# Nanobody variants against a Drosophila bromodomain

The target was the bromo domain of the bromodomain-containing protein homolog from Drosophila melanogaster.

Target sequence: LQLNPLEAALNKLLDALEARDSMQIFREPVDTSEVPDYTDIVKQPMDLGTMRAKLKECQYNSLEQLEADFDLMIQNCLAYNNKDTVFYRAGIRMRDQAAPLFVQV

Starting nanobody, numbered sequentially along the chain: QLQLVESGGGLVQAGGSLRLSCTASGSAYLMGWFRQGPGKEREFVASIWVSSGRIYYADSVKGRFTISRDNAKNTLYLQMNSLKSEDTAVYYCAALKYGGPNHDADHWGKGTRVTVSS

Modelled complex:
């Protein structure tokens, strides 16, 4: 396996982010057949699976680009879901638990 | 409104098994099990998306617990095998709505107690 150093580091970071997704709600794109109005509110969907695919396609040239997609994912969750829901609270917990990972790198 | 009634809790020795049931009076996008151990916050255990059947587990129960649903009976199940003392908790059934600003609140059952003795 011949990964460049950035790609290897970002793969490990995604593994750590997935470990913080305890309810496993950020692993795949939101299914619009189950959530028909999602794209009415969220114009740029993002999830950890899509981020991993982008990494494999060499679409990240820096940590900051991956962090931007992670932030987008969280912003989407907080924008779509009501504050009183488990999904909104999971987004807050994910943001907070992931924050140290971006400082370490 | 949507009502959730859990059953199947009890006392069991470590290594044993229990099956929890939750009967719902209506439907939701996502149903799941949460638990709250002594002195701890409520934590996620397992969930199932009702339409697709997609299933998710907390890492701590993966391989030991199985969530399933009988759509005809509108009943959610949690099969708990290889139980450990750290699985001791009140288990709650939940109906979770993935929705925008006008969606309904999450719905919770009253809980069923599971005690795992060593």
């Amino acid at each position: 396996l011949q990964l460049n150093p950035l790609e290897a580091a970002l793969n490990k970071l995604l593994d750590a982010l997935e470990a913080r997704d305890s309810m496993q709600i950020f692993r795949e794109p939101v299914d619009t057949s189950e959530v028909p109005d999602y794209t009415d509110i969220v114009k740029q969907p993002m999830d950890l699976g899509t981020m991993r695919a982008k990494l494999k396609e060499c679409q990240y040239n820096s940590l900051e680009q991956l962090e931007a997609d992670f932030d987008l994912m969280i912003q989407n969750c907080l924008a779509y879901n009501n504050k009183d829901t488990v999904f909104y609270r999971a987004g807050i917990r994910m943001r907070d638990q992931a924050a140290p990972l971006f400082v370490q790198v | 409104q949507l009502q959730l009634v859990e059953s199947g809790g009890g006392l069991v020795q470590a290594g044993g098994s229990l099956r929890l049931s939750c009967t719902a009076s209506g439907s939701a996008y996502l149903m799941g099990w949460f638990r709250q151990g002594p002195g701890k916050e409520r934590e996620f255990v397992a969930s199932i998306w009702v339409s697709s059947g997609r299933i998710y587990y907390a890492d701590s129960v993966k391989g030991r617990f199985t969530i399933s649903r009988d759509n005809a009976k509108n009943t959610l199940y949690l099969q708990m095998n290889s139980l450990k003392s750290e699985d001791t908790a009140v288990y709650y059934c939940a109906a979770l709505k993935y929705g925008g600003p006008n969606h309904d609140a999450d719905h919770w059952g009253k809980g069923t107690r599971v005690t795992v003795s060593s």

All structures and binding outcomes were predicted by computation, and none was measured.

## CDR2 and CDR3 contacts

In the first step, mutating arginine 54 to serine in the binder's CDR2 produced predicted binding about equivalent to that of the starting design. Arg54 had formed a salt bridge with target Glu28, which the serine replaced with a hydrogen bond. Binder Ser51 and Ser52 gained hydrogen bonds to target Asp31 and Glu28, respectively, and binder Phe44 settled against target Gln24. These additions may have offset the lost charge pair. The mutation was not kept.

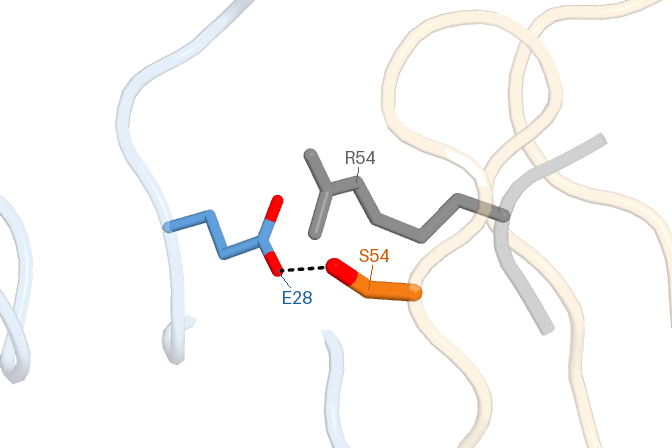
Arginine 54 to serine beside target Glu28, with the old side chain in gray, the new one in orange and the target in blue. Throughout, dashed lines are the polar contacts of just the one model drawn; the text follows the consensus of the predictions, so the two can differ.

The binder with tyrosine 98 to isoleucine, in CDR3, was expected to bind about as avidly as the starting design. Tyr98 lay among target Val30, Val35, Tyr80 and Phe87. Isoleucine, smaller but also hydrophobic, reached all of these except Val30, which apparently sufficed in this background. The tyrosine stayed.

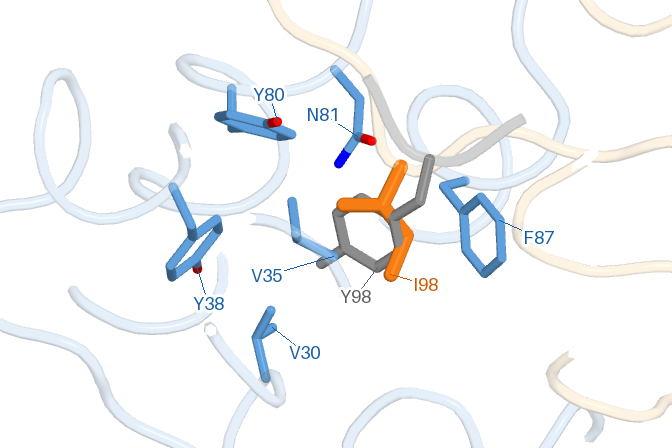
Tyrosine 98 to isoleucine among target Val30, Val35, Tyr80 and Phe87.

Proline 101 to glycine, further along CDR3, gave essentially no change in predicted affinity. The proline had rested against target Ile41, whereas glycine only grazed target Tyr80 and Asn82, suggesting that the Ile41 contact contributed little. The starting design remained the best design so far.

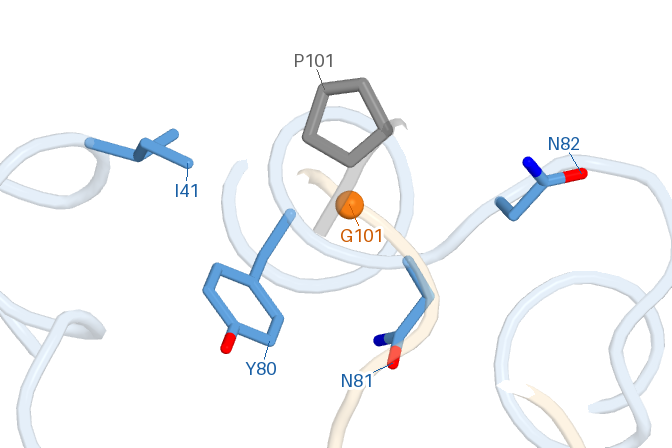
Proline 101 to glycine, with target Ile41, Tyr80 and Asn82.

The next step combined tryptophan 49 to asparagine and arginine 54 to serine in CDR2 with lysine 97 to arginine in CDR3, and the prediction was greatly enhanced binding. Trp49 had packed against target Phe87, while Asn49 instead hydrogen-bonded to target Glu28. Ser54 gave up the salt bridge and only brushed Glu28, and binder residue 97 stayed at the fringe of Phe87. Elsewhere in the binder, Tyr29 gained packing against target Asp31, Ser51 a hydrogen bond to Asp31, and Ser52 one to Glu28.

Small hydrogen-bond donors may suit this acidic target loop better than a bulky indole. However, the serine mutation had been neutral alone, with the same new Ser51 and Ser52 bonds, and the other two were not isolated, so no single mutation could be credited. All three were carried forward.

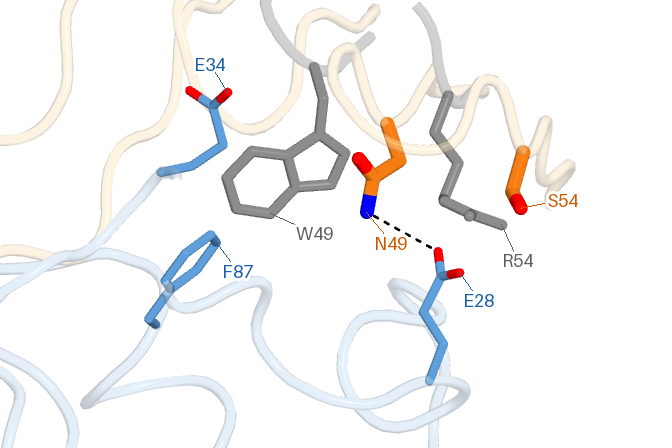
Tryptophan 49 to asparagine and arginine 54 to serine, with target Glu28, Glu34 and Phe87.

## The acidic loop and the neighboring hydrophobic surface

Tyrosine 29 to alanine in CDR1, compared with the best design so far, produced much looser predicted binding. Tyr29 had lain across target Asp31, Glu34 and Val35 and hydrogen-bonded to the Asp31 backbone. Alanine made no lasting contact, probably because a methyl group could not span the distance to that loop. The tyrosine was retained.

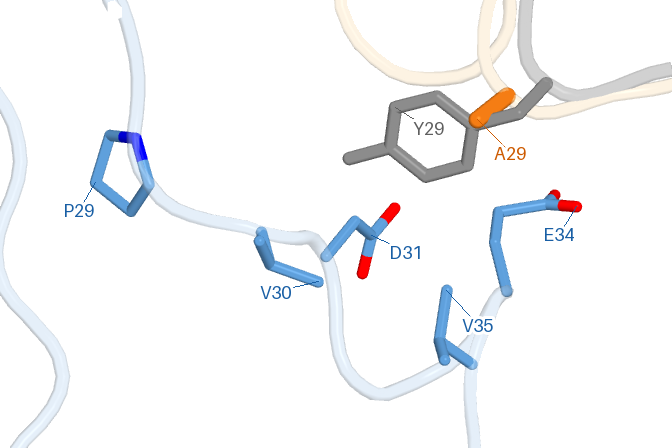
Tyrosine 29 to alanine beside target Asp31, Glu34 and Val35.

With tyrosine 98 to isoleucine, now made in the triple mutant, the binder was expected to bind less avidly than the best design so far. Both side chains contacted target Val30, Val35, Tyr80 and Phe87, so the contacts did not explain the loss. The aromatic ring may have filled this space better once the surrounding interface had changed. A mutation tolerated in one background was thus costly in another, and it was dropped.

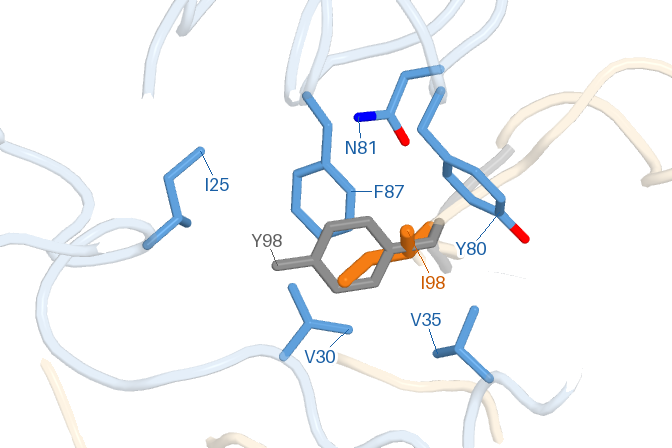
Tyrosine 98 to isoleucine, with target Ile25, Val30, Val35, Tyr80 and Phe87.

Serine 51 to asparagine in CDR2 brought a loss in computed affinity. Ser51 had hydrogen-bonded to target Asp31 and fitted against both Asp31 and Glu34, whereas asparagine found no stable partner. The bonds from binder Asn49 and Ser52 to target Glu28 also disappeared, suggesting that the larger side chain disturbed the fit of the whole loop. Ser51 stayed.

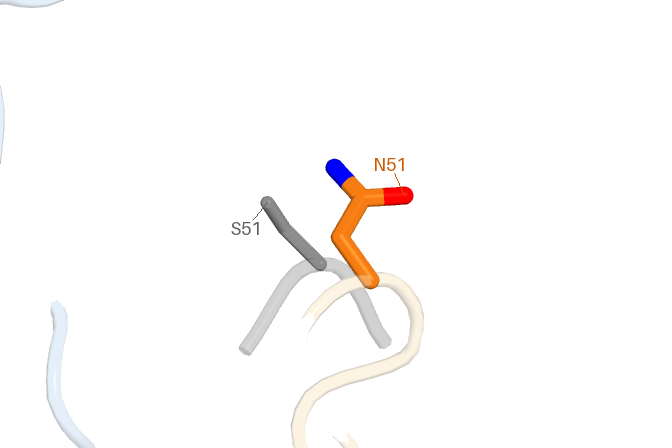
Serine 51 to asparagine, with the old binder laid onto the new pose and no target residue close enough to draw.

For glycine 100 to proline in CDR3, the prediction was little effect on binding. Glycine had only skirted target Tyr80 and Asn82, while the proline ring pressed against Tyr80. Binder Tyr98 added packing with target Asn81, and binder Asp106 formed a salt bridge with target Arg89. The extra contacts brought no evident advantage, and the mutation was not adopted.

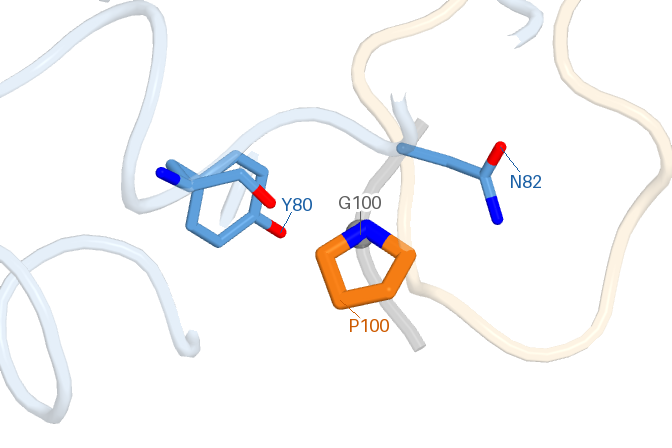
Glycine 100 to proline near target Tyr80 and Asn82.

Leucine 30 to tyrosine in CDR1 produced much tighter predicted binding than the best design so far. Leucine had contacted target Phe87, and tyrosine kept that contact while extending to target Ile25. Binder Phe44 also came to rest against target Ser22. The larger ring probably covered more of the hydrophobic surface between the helix bearing Phe87 and the loop bearing Ile25. This variant became the best design so far.

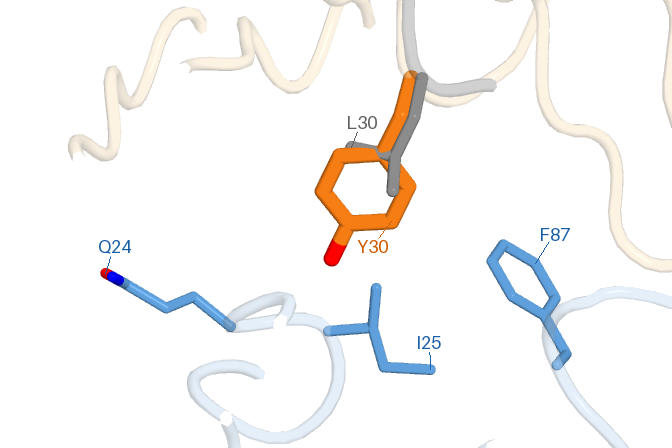
Leucine 30 to tyrosine, with target Gln24, Ile25 and Phe87.

## CDR3 beside target Tyr80, Asn81 and Asn82

The binder with glycine 99 to glutamine was expected to bind less avidly than the best design so far. The Gly99 backbone had hydrogen-bonded to target Asn81 and to the backbone of target Asn82. Glutamine preserved these bonds and added packing against target Thr85, but binder Leu96 and Trp108 lost their contacts with target Val86. Making room for the side chain may have cost more hydrophobic contact than it supplied. The mutation was dropped.

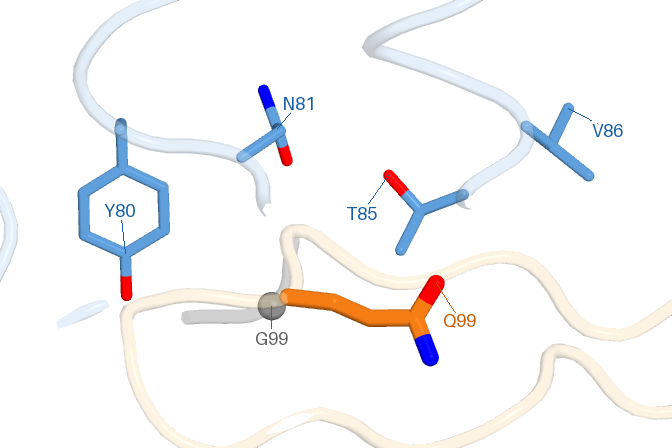
Glycine 99 to glutamine, with target Tyr80, Asn81, Thr85 and Val86.

Glycine 99 to phenylalanine gave a large loss in predicted affinity. The backbone bonds to target Asn81 and Asn82 vanished, leaving only glancing contact with target Glu34 and Tyr80. Binder Phe44, in the framework, also parted from target Ser22 and Gln24, which suggested that the bulky ring shifted the nanobody as a whole. Glycine was kept.

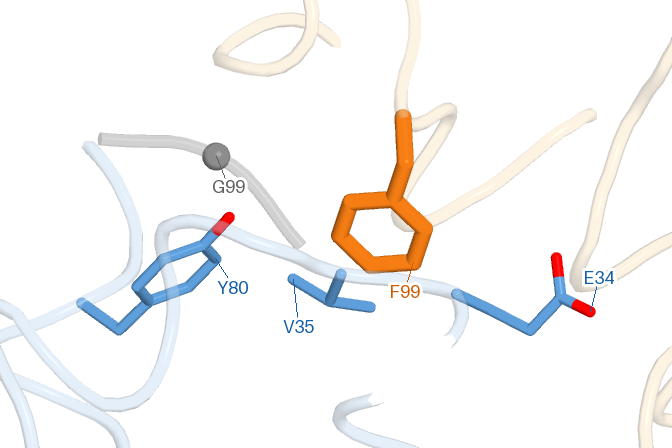
Glycine 99 to phenylalanine near target Glu34, Val35 and Tyr80, with the old binder laid onto the new pose.

The following step examined glycine 99 to arginine, and the prediction was greatly reduced binding. Arginine lay against target Tyr80 and bonded to it through its own backbone, in place of the bonds to target Asn81 and Asn82. Binder Phe44 again lost target Ser22 and Gln24. With polar, aromatic and charged replacements all disfavored, size or backbone geometry seemed a likelier constraint than side-chain chemistry. The best design so far was unchanged.

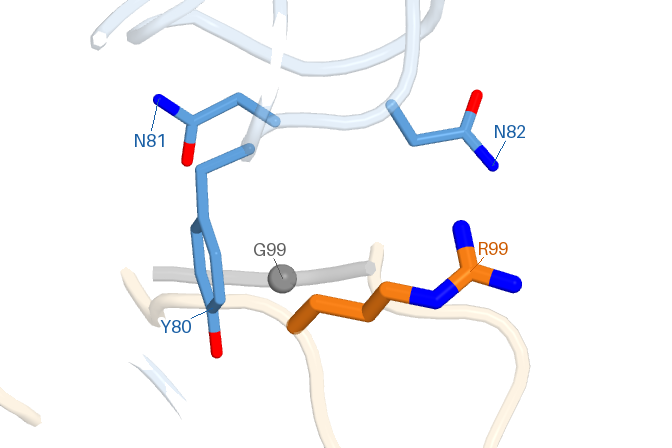
Glycine 99 to arginine beside target Tyr80, Asn81 and Asn82.

## CDR2 opposite target Asp31 and Glu34

Serine 51 to glutamate, compared with the best design so far, produced looser modelled binding. The serine's hydrogen bond and packing with target Asp31 gave way to contact with target Glu34, bringing like charges together. Binder Asn49 and Ser52 again lost their bonds to target Glu28. Repulsion may have contributed, but neutral asparagine had disrupted the same network, so excess size was the more plausible common cause. Serine was retained.

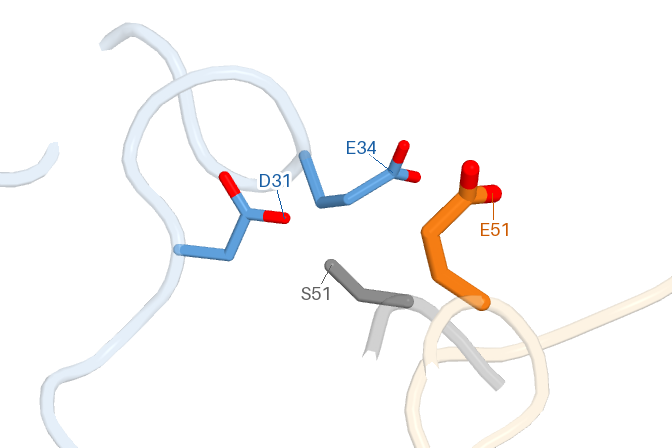
Serine 51 to glutamate, with target Asp31 and Glu34.

## The CDR3 turn along target Tyr80 to Val86

The binder with proline 101 to alanine was expected to bind more avidly than the best design so far. In this background both residues made only marginal contact with target Asn82, so the contacts did not account for the gain. Alanine might have relaxed the turn without making it as flexible as glycine, which had been neutral here in the starting design. The mutation was carried forward.

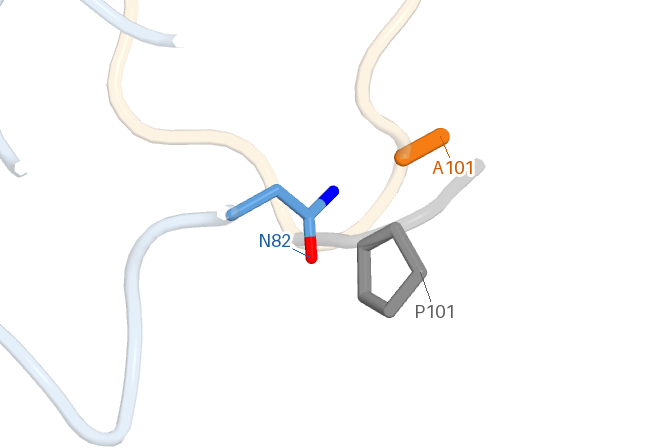
Proline 101 to alanine near target Asn82.

Glycine 99 to isoleucine, made in the Ala101 design, caused a large loss in computed affinity. In that design Gly99 lay only loosely against target Tyr80, Asn81 and Asn82. Isoleucine kept just a faint contact with Tyr80, and binder Ala105 lost its packing against target Thr85. Glycine was therefore preferred even without its earlier hydrogen bonds, consistent with a role in shaping the loop, and it stayed.

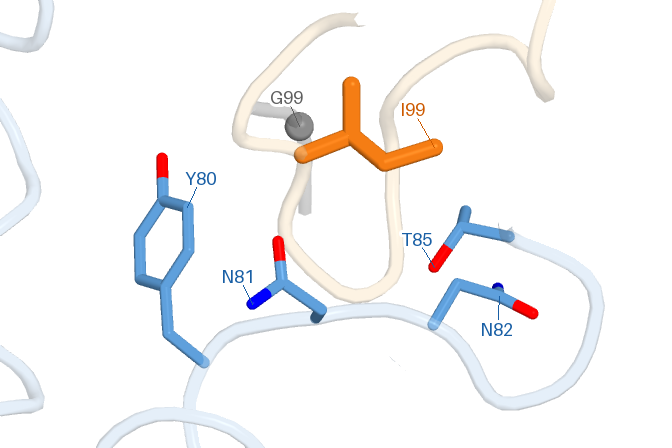
Glycine 99 to isoleucine, with target Tyr80, Asn81, Asn82 and Thr85.

Arginine 97 to isoleucine, glycine 100 to serine and asparagine 102 to aspartate were examined together, and the prediction was sharply reduced binding. Binder residue 97 remained peripheral to target Phe87. Ser100 lost the glycine's backbone hydrogen bond to target Asn82 and merely brushed target Thr85, while binder residue 102 moved from the edge of Asn82 to that of target Asp84 and Thr85.

Binder Phe44 and Ala105 also lost their packing with target Met23 and Thr85, respectively, and binder Tyr57 its backbone bond to target Gln24. An altered turn or a negative charge near Asp84 could have contributed, but the effects could not be separated. None of the three mutations was kept.

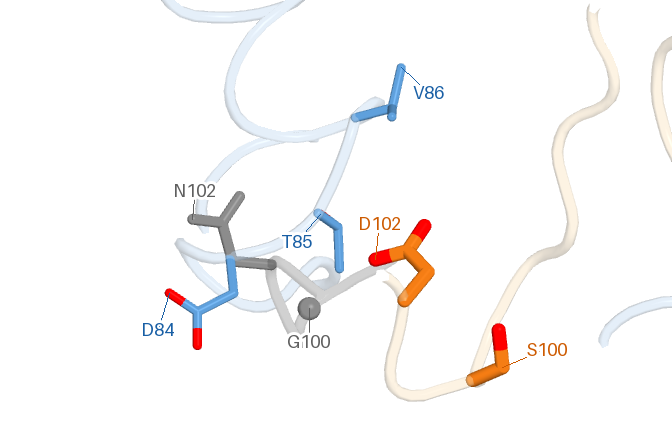
Glycine 100 to serine and asparagine 102 to aspartate near target Asp84, Thr85 and Val86, with the old binder laid onto the new pose.

Glycine 100 to isoleucine produced much looser predicted binding than the best design so far. The backbone hydrogen bond to target Asn82 survived, and the loss of packing between binder Ala105 and target Thr85 hardly explained so large an effect. Because proline had been tolerated in an earlier background, glycine was not always required here, but a branched side chain may have fitted the turn poorly. The mutation was dropped.

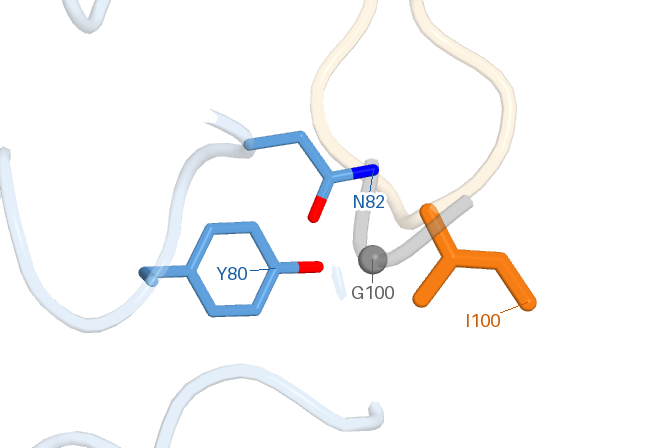
Glycine 100 to isoleucine beside target Tyr80 and Asn82.

## The interface as a whole

The best design overall carried leucine 30 to tyrosine, tryptophan 49 to asparagine, arginine 54 to serine, lysine 97 to arginine and proline 101 to alanine. It was predicted to bind far better than the starting design, with a confidently modelled interface.

Final sequence: QLQLVESGGGLVQAGGSLRLSCTASGSAYYMGWFRQGPGKEREFVASINVSSGSIYYADSVKGRFTISRDNAKNTLYLQMNSLKSEDTAVYYCAALRYGGANHDADHWGKGTRVTVSS

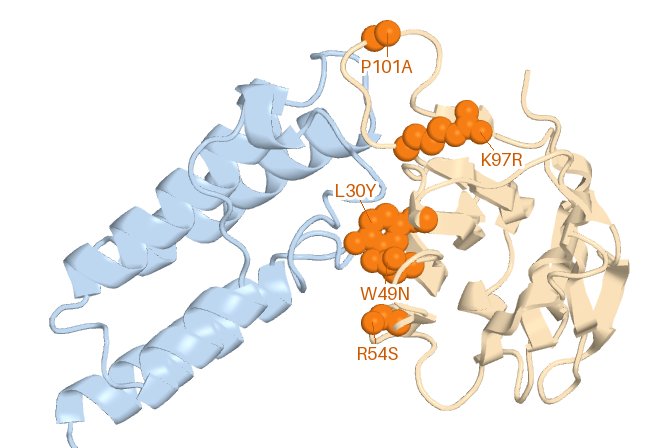
The final complex, with the target in pale blue, the binder in pale orange and the side chains that differ from the start as orange spheres.

The predictions favored tyrosines at binder positions 29, 30 and 98. Tyr29 covered target Asp31, Glu34 and Val35, Tyr30 bridged target Ile25 and Phe87, and Tyr98 sat among target Val30, Val35, Tyr80 and Phe87. Opposite target Glu28 and Asp31, the favored design used small, neutral hydrogen-bonding residues: Asn49, Ser51, Ser52 and Ser54. Supporting contacts, untested by mutation, joined binder Phe34, Phe44, Tyr56 and Tyr57 to the target loop around Met23 and Gln24, and binder Leu96, Ala105 and Asp106 to the target stretch from Thr85 to Phe87.

In the CDR3 turn, the predictions favored compact residues, with glycine at 99, glycine at 100 (where proline was tolerated in one background) and alanine at 101. They argued against trimming binder Tyr29, placing a larger or acidic residue at 51, introducing isoleucine at 100, or adding bulk at 99, even where the new side chain made contacts of its own.